Student: The target is a TonB C-terminal domain-containing protein from Pseudoalteromonas: MKIQLLIGLLILGSCWGAAAKTVYADIKSTQLSPSIETSIWQKKGNITPKYPLALAKRKLAGCTVFKVMVDADGKTDDIEQIASIPSKKLAKHAKQLIKSWQWSPVDTQHLGREEKLMRIDFCLGGADLADAQMRCEAQAKLDCE

The starting antibody Fv is: VH: QVQLQESGPGLVKPSETLSLTCTVSGFSVSDYAHHWVRQAPGKGLEWLGVITTYGLAFYNTPFTSRLTISVDTSKNQFSLKLSSVTAADTAVYYCARDYSDYFDHWGQGTLVTVSS VL: EIVLTQSPDFQSVTPKEKVTITCRASQSVVTSLHWYQQKPDQSPKLLIKHATTLASGIPSRFSGSGSGTDFTLTINSLEAEDAATYYCQQGLYLPATFGQGTKLEIK

Predicted complex (target, then binder):
């Protein structure tokens, strides 16, 4: 390192481009009620939710809670927002995600209408994808308030 | 008028770092999110990443370990660095301005060739 | 990621004919589906935003339709200058993705 680097740091430090902070994102859905063991309907397939670009651009993360009614045919019938912290924009995207879910019966001999309380967490941060997932799992255990 | 212009070396050796700058005019670089998109010869468009107005970057999965996007507001520029390049990184590189959820303005593109 | 599949990959078309290009998304993108035109040795140019809205300065012979997973770009009376490659792009979710492209040539 030379004296030119120190001078460059003083002058170029104010003029050098800042590298953007690399950010990993994750979305976690949690069924709050009923318990998995007593559920009539379960989410079908391995669809991995993708982080909405509009939320990422605004640095928006947080949690949402919804009442979700699944009818006797396994169709989402009603979606009622309970919480969207800190911004209503989270609920908009969470509702779109819930509308995209398909339901399969846990037991084809016991079908019926089921009310679910569903939580969806939008998480930004982490050193890598695995860390971001662990951070989102931890966030999902905190109160959504 | 709104303009974006890519600049940087057209030839990069394998294993080295590809470095490009996009100079914007007609608006402040800090008022919009910006994207990098590339196109290998004869191939389609590939999204590389975005830098947001909050200084956060999101990269396409194959590039998360090699790609860095930065912004220099004093020069009205944002930049791309792609480390450990191979011949597969030979492409025309575009910078683009984000508007809503589409790319409303693009640079002219600059060809970068990775060759010994 | 959301895969966008265009059809056809290539089409040779007589001037004045109607051209239809489709884009299918692997998951719903609602109306966050955009179309770009790329002429040889040029950068992409926005044609249609949000599935149906013409971008500024785009001729009315271009139109778009669709929502959810199925989208269509239509050129109602093809002109020689429309020879290009056309791409759809979704911007609802990270990562942003493009279709593989549809190349139009004039007979």

Tutor: All structures here are predicted, and the binding outcomes are computed from them rather than measured.

Student: Numbering each chain sequentially, what does VH A57D do in CDR-H2?

Tutor: It is expected to hurt binding badly. VH Ala57 makes backbone hydrogen bonds with target Lys21 and Val23, and with aspartate there is no reliable pose. A charge may be hard to accommodate where the backbones run so close. The starting design remains our template, the best so far.

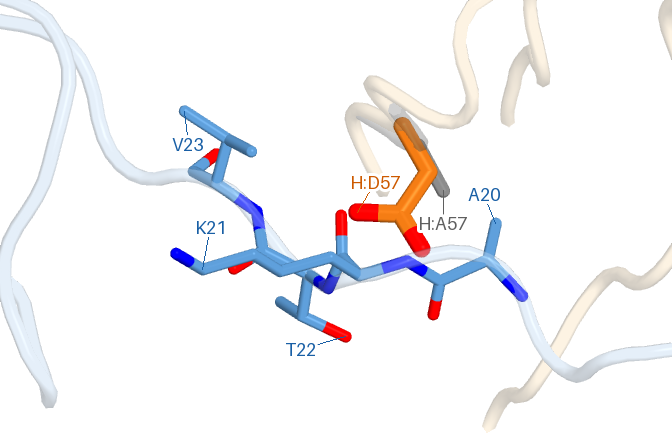
VH A57D laid onto the template's pose near target Lys21 and Val23, with the old side chain gray, the new one orange and target residues blue. The close-ups each come from a single predicted structure, whose polar contacts are dashed; only those that persist from model to model count as bonds in the text.

Student: What about VH Y54H in CDR-H2 with VL Y93E in CDR-L3?

Tutor: That design is a far poorer predicted binder. In the template, VH Tyr54 lies against target Lys57, Arg58 and Lys59, while VL Tyr93 rests on target Lys50 and Pro52. The variant cannot be placed confidently, and either substitution could be responsible.

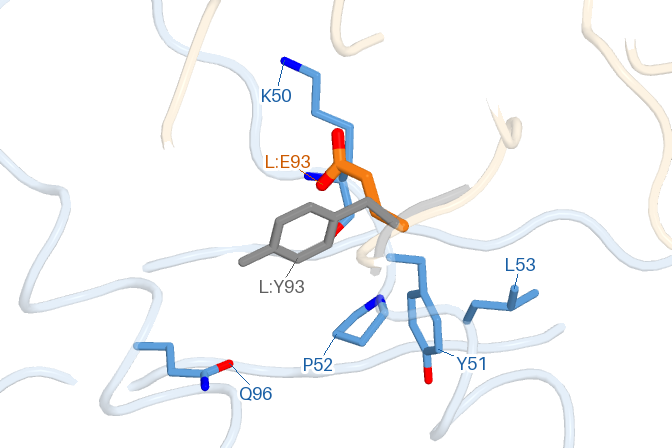
VL Y93E overlaid on the template's pose, near target Lys50 and Pro52.

Student: And VH G55V together with VH A57D?

Tutor: The pair is predicted to diminish binding sharply. VH Gly55 normally forms a backbone hydrogen bond with target Lys21, but no dependable complex emerges here. Since A57D does similar damage alone, this says little about the valine.

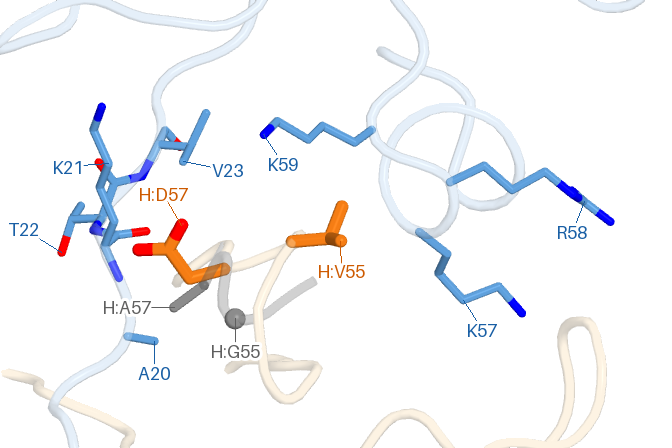
VH G55V and A57D on the template's pose, with target Lys21, Val23 and Lys57.

Student: Suppose VH A57T is paired with VH S100Q in CDR-H3.

Tutor: This is expected to be a much weaker binder. The template has hydrogen bonds from the backbones of both residues, with VH Ser100 reaching target Lys57, whereas the variant's placement is uncertain. Branched threonine might crowd the backbone pairing, though the effects cannot be separated.

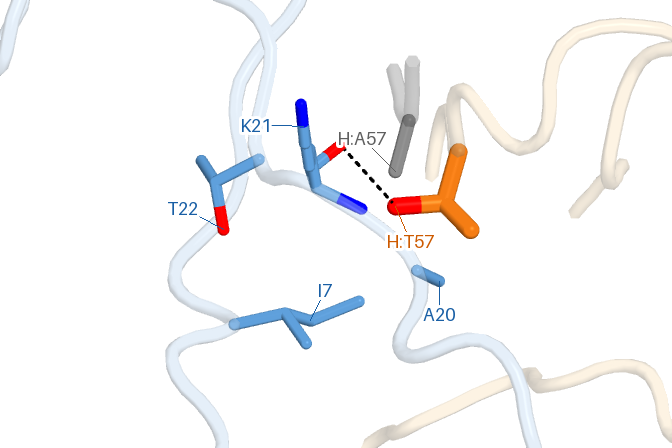
VH A57T beside target Ala20, Lys21 and Thr22.

Student: How does VL Y93A fare alone?

Tutor: It is expected to hurt greatly. Alanine removes the ring that covers target Lys50 and Pro52, and the model no longer settles on a pose. Aromatic rings fit well against proline and the carbon chain of lysine, so this tyrosine is probably an anchor.

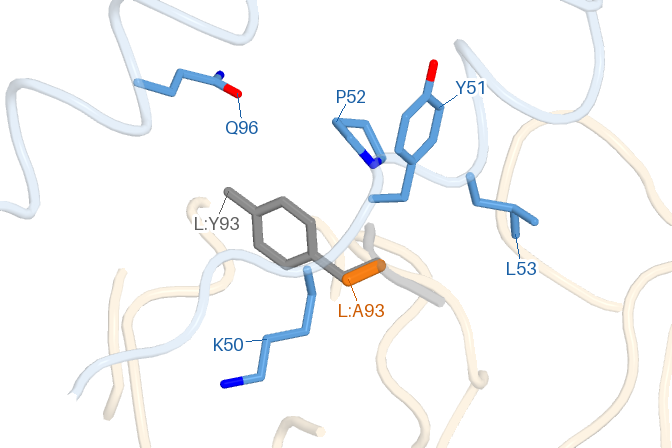
VL Y93A superimposed on the template's pose, near target Lys50 and Pro52.

Student: What happens with VH S100D?

Tutor: It is predicted to boost binding, and this design becomes the template. Aspartate keeps the backbone hydrogen bond that serine makes to target Lys57. The contacts therefore don't explain the gain, although a negative charge near that lysine plausibly helps.

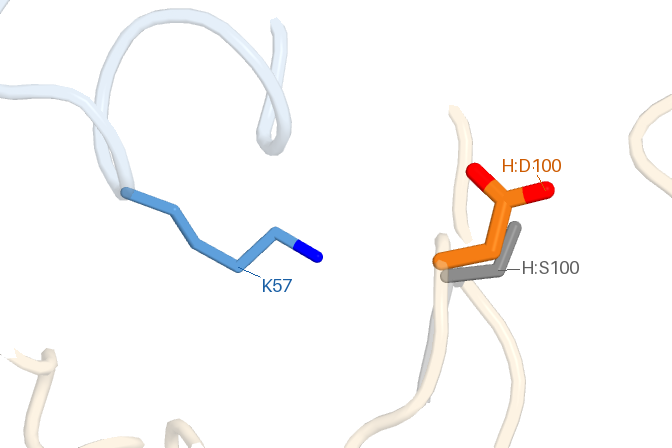
VH S100D next to target Lys57.

Student: How about VH L56V in CDR-H2 plus VL Q27I in CDR-L1?

Tutor: The result is a far poorer predicted binder than the new template, with no trustworthy pose. VH Leu56 nestles against target Val23 and Lys59, while VL Gln27 only grazes target Ile47. Shortening the leucine seems the likelier cause, but neither change is isolated.

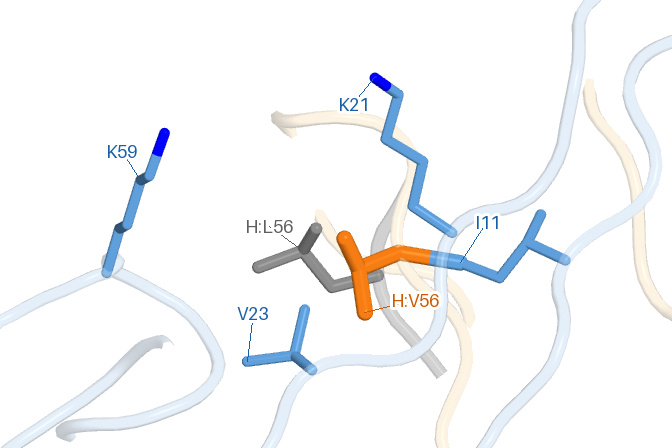
VH L56V among target Lys21, Val23 and Lys59.

Student: What does VH T53Q do in CDR-H2?

Tutor: It is expected to hurt, so threonine stays. Both side chains merely brush target Lys57, which leaves the loss unexplained.

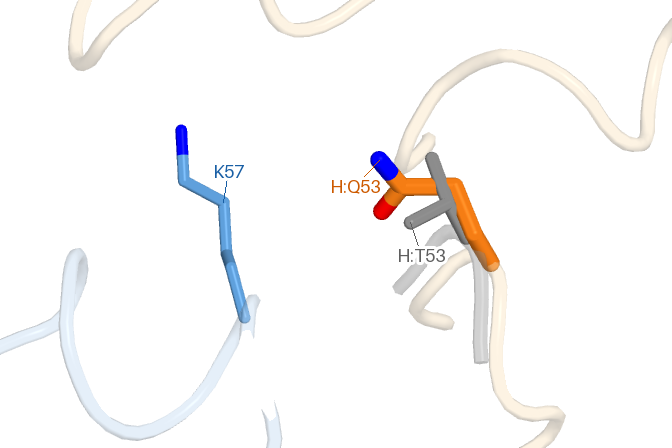
VH T53Q near target Lys57.

Student: And VH A57L?

Tutor: Leucine is predicted to diminish binding and is not kept. It preserves the backbone bonds to target Lys21 and Val23 and adds contact with target Ala20, Lys21 and Thr22. However, framework VH Ile69 loses its backbone hydrogen bond to target Ala20. The extra bulk may push the neighbouring segment away, consistent with alanine faring best here.

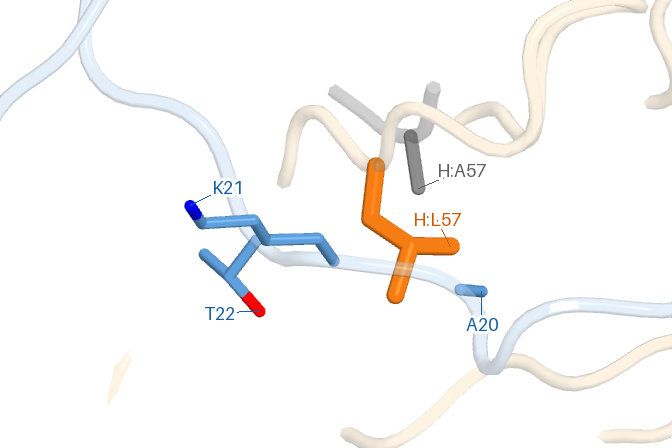
VH A57L alongside target Ala20, Lys21 and Thr22.

Student: What comes of VL L92E in CDR-L3?

Tutor: It is expected to help, and joins VH S100D in the template. Like leucine, glutamate bonds through its backbone to that of target Leu53. Elsewhere, VH Asp101 gains a salt bridge to target Lys57 and contact with Leu53, VL Ile2 meets target Lys50, and VH Asp100 loses its hydrogen bond to Lys57. The benefit may come from this resettling of the interface.

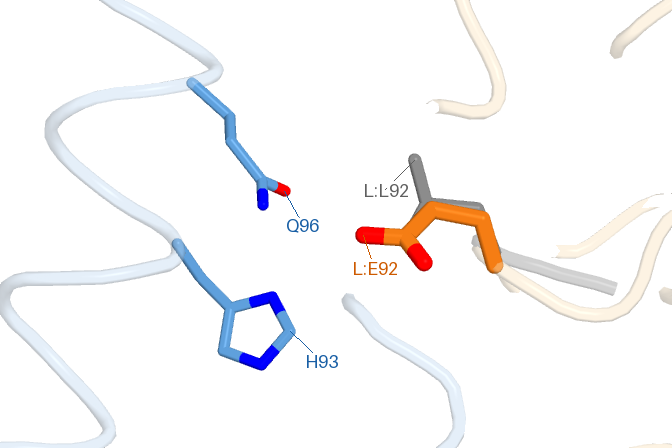
VL L92E with target His93 and Gln96.

Student: How does VH T52F in CDR-H2 compare?

Tutor: It is a poorer predicted binder, so the template stands. Threonine contacts target Lys57, and phenylalanine also reaches target Val23, Leu53 and Ala56, with new hydrogen bonds forming nearby. But VH Gly55 loses its backbone bond to target Lys21, VH Tyr54 leaves target Arg58, and VH Leu56 leaves target Lys59. The ring seems to win its contacts by displacing its own loop.

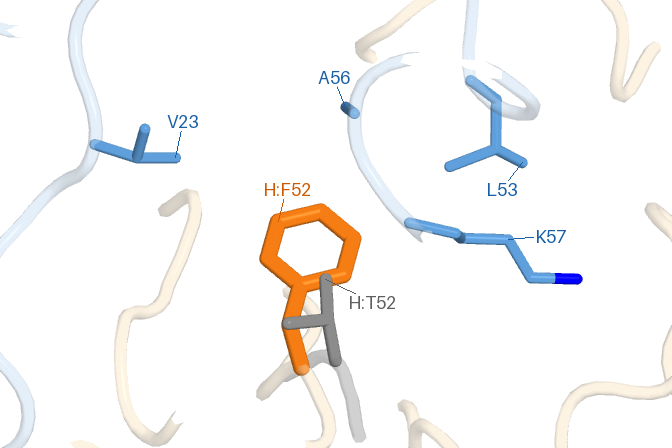
VH T52F amid target Val23, Leu53, Ala56 and Lys57.

Student: What about VH Y54L combined with VL A96L in CDR-L3?

Tutor: That design is expected to be a stronger binder, and both substitutions enter the template. VH Leu54 retains contact with target Arg58 but gives up the tyrosine's contacts with Lys57 and Lys59. VL Leu96 reaches target Leu53, where alanine has no steady contact. That hydrophobic pairing is an appealing explanation, but neither substitution can be credited alone.

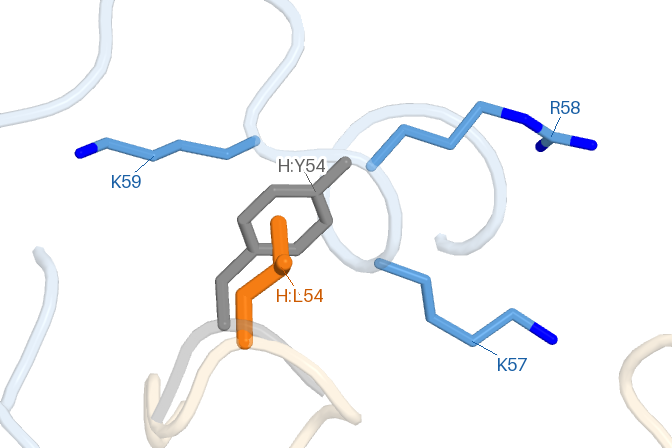
VH Y54L beside target Lys57, Arg58 and Lys59.

Student: And VH G55Q?

Tutor: Predicted binding is about unchanged, and the template keeps glycine. Glutamine makes the same backbone hydrogen bond with target Lys21, suggesting there is room for this side chain but little for it to do.

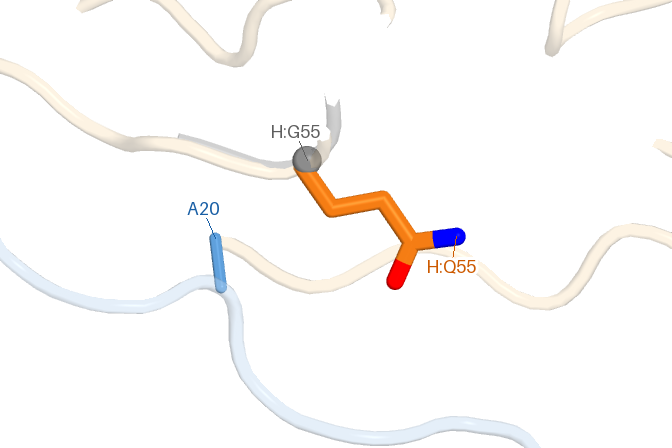
VH G55Q near target Ala20.

Student: What is the effect of VH T52E?

Tutor: It is predicted to diminish binding severely. Threonine sits against target Lys57, yet glutamate, despite its complementary charge, yields no credible pose. It may be too long for the space, and that lysine already has acidic partners in VH Asp98 and Asp101.

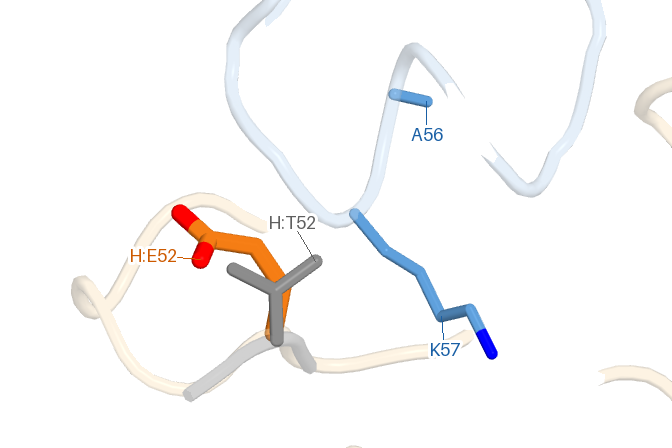
VH T52E placed on the template's pose, by target Ala56 and Lys57.

Student: How does VH T52W do?

Tutor: It is expected to be a far weaker binder. Replacing threonine's compact contact with target Lys57 by a bulky ring leaves the complex uncertain. Together with phenylalanine and glutamate, this points to limited room.

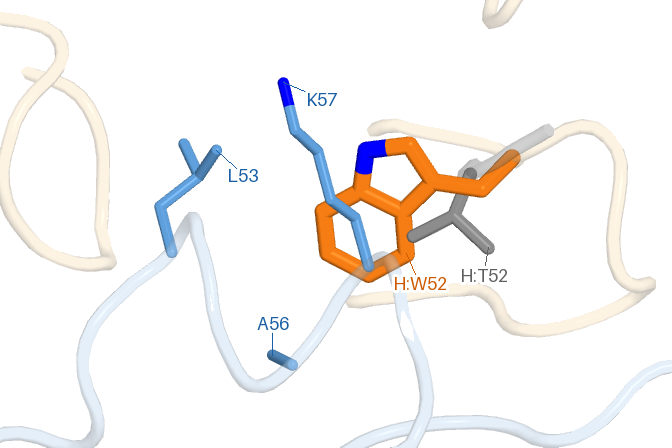
VH T52W with target Leu53, Ala56 and Lys57.

Student: Which design is best overall?

Tutor: The one carrying VH Y54L and S100D with VL L92E and A96L, a far better predicted binder than the start, with a confidently modelled interface: VH: QVQLQESGPGLVKPSETLSLTCTVSGFSVSDYAHHWVRQAPGKGLEWLGVITTLGLAFYNTPFTSRLTISVDTSKNQFSLKLSSVTAADTAVYYCARDYDDYFDHWGQGTLVTVSS VL: EIVLTQSPDFQSVTPKEKVTITCRASQSVVTSLHWYQQKPDQSPKLLIKHATTLASGIPSRFSGSGSGTDFTLTINSLEAEDAATYYCQQGEYLPLTFGQGTKLEIK

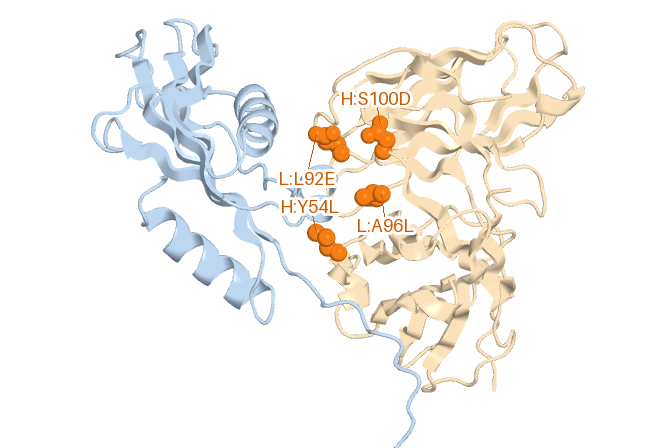
The whole final complex, with the target pale blue, the binder pale orange and side chains that differ from the start as orange spheres.

Student: So what does this target want from a binder?

Tutor: The predictions favor preserving backbone pairing. VH Gly55, Ala57, Ile69 and Val71 bond to the target loop from Ala18 to Val23, while VL Glu92 and Leu94 bond to target Leu53 and Tyr51. Around target Lys57, which lies in a helix, they favor an acidic CDR-H3, with VH Asp98 and Asp101 forming salt bridges and Asp100 nearby.

They also favor nonpolar cover: the ring of VL Tyr93 on target Lys50 and Pro52, and VH Leu56 and Phe58 on target Val23. Leucines at VH 54 and VL 96 are supported as a pair.

They argue against larger or charged residues in place of VH Thr52 and Ala57, and against removing the ring at VL 93. Added contacts appear to be a poor trade when they cost the backbone pairing along the target loop.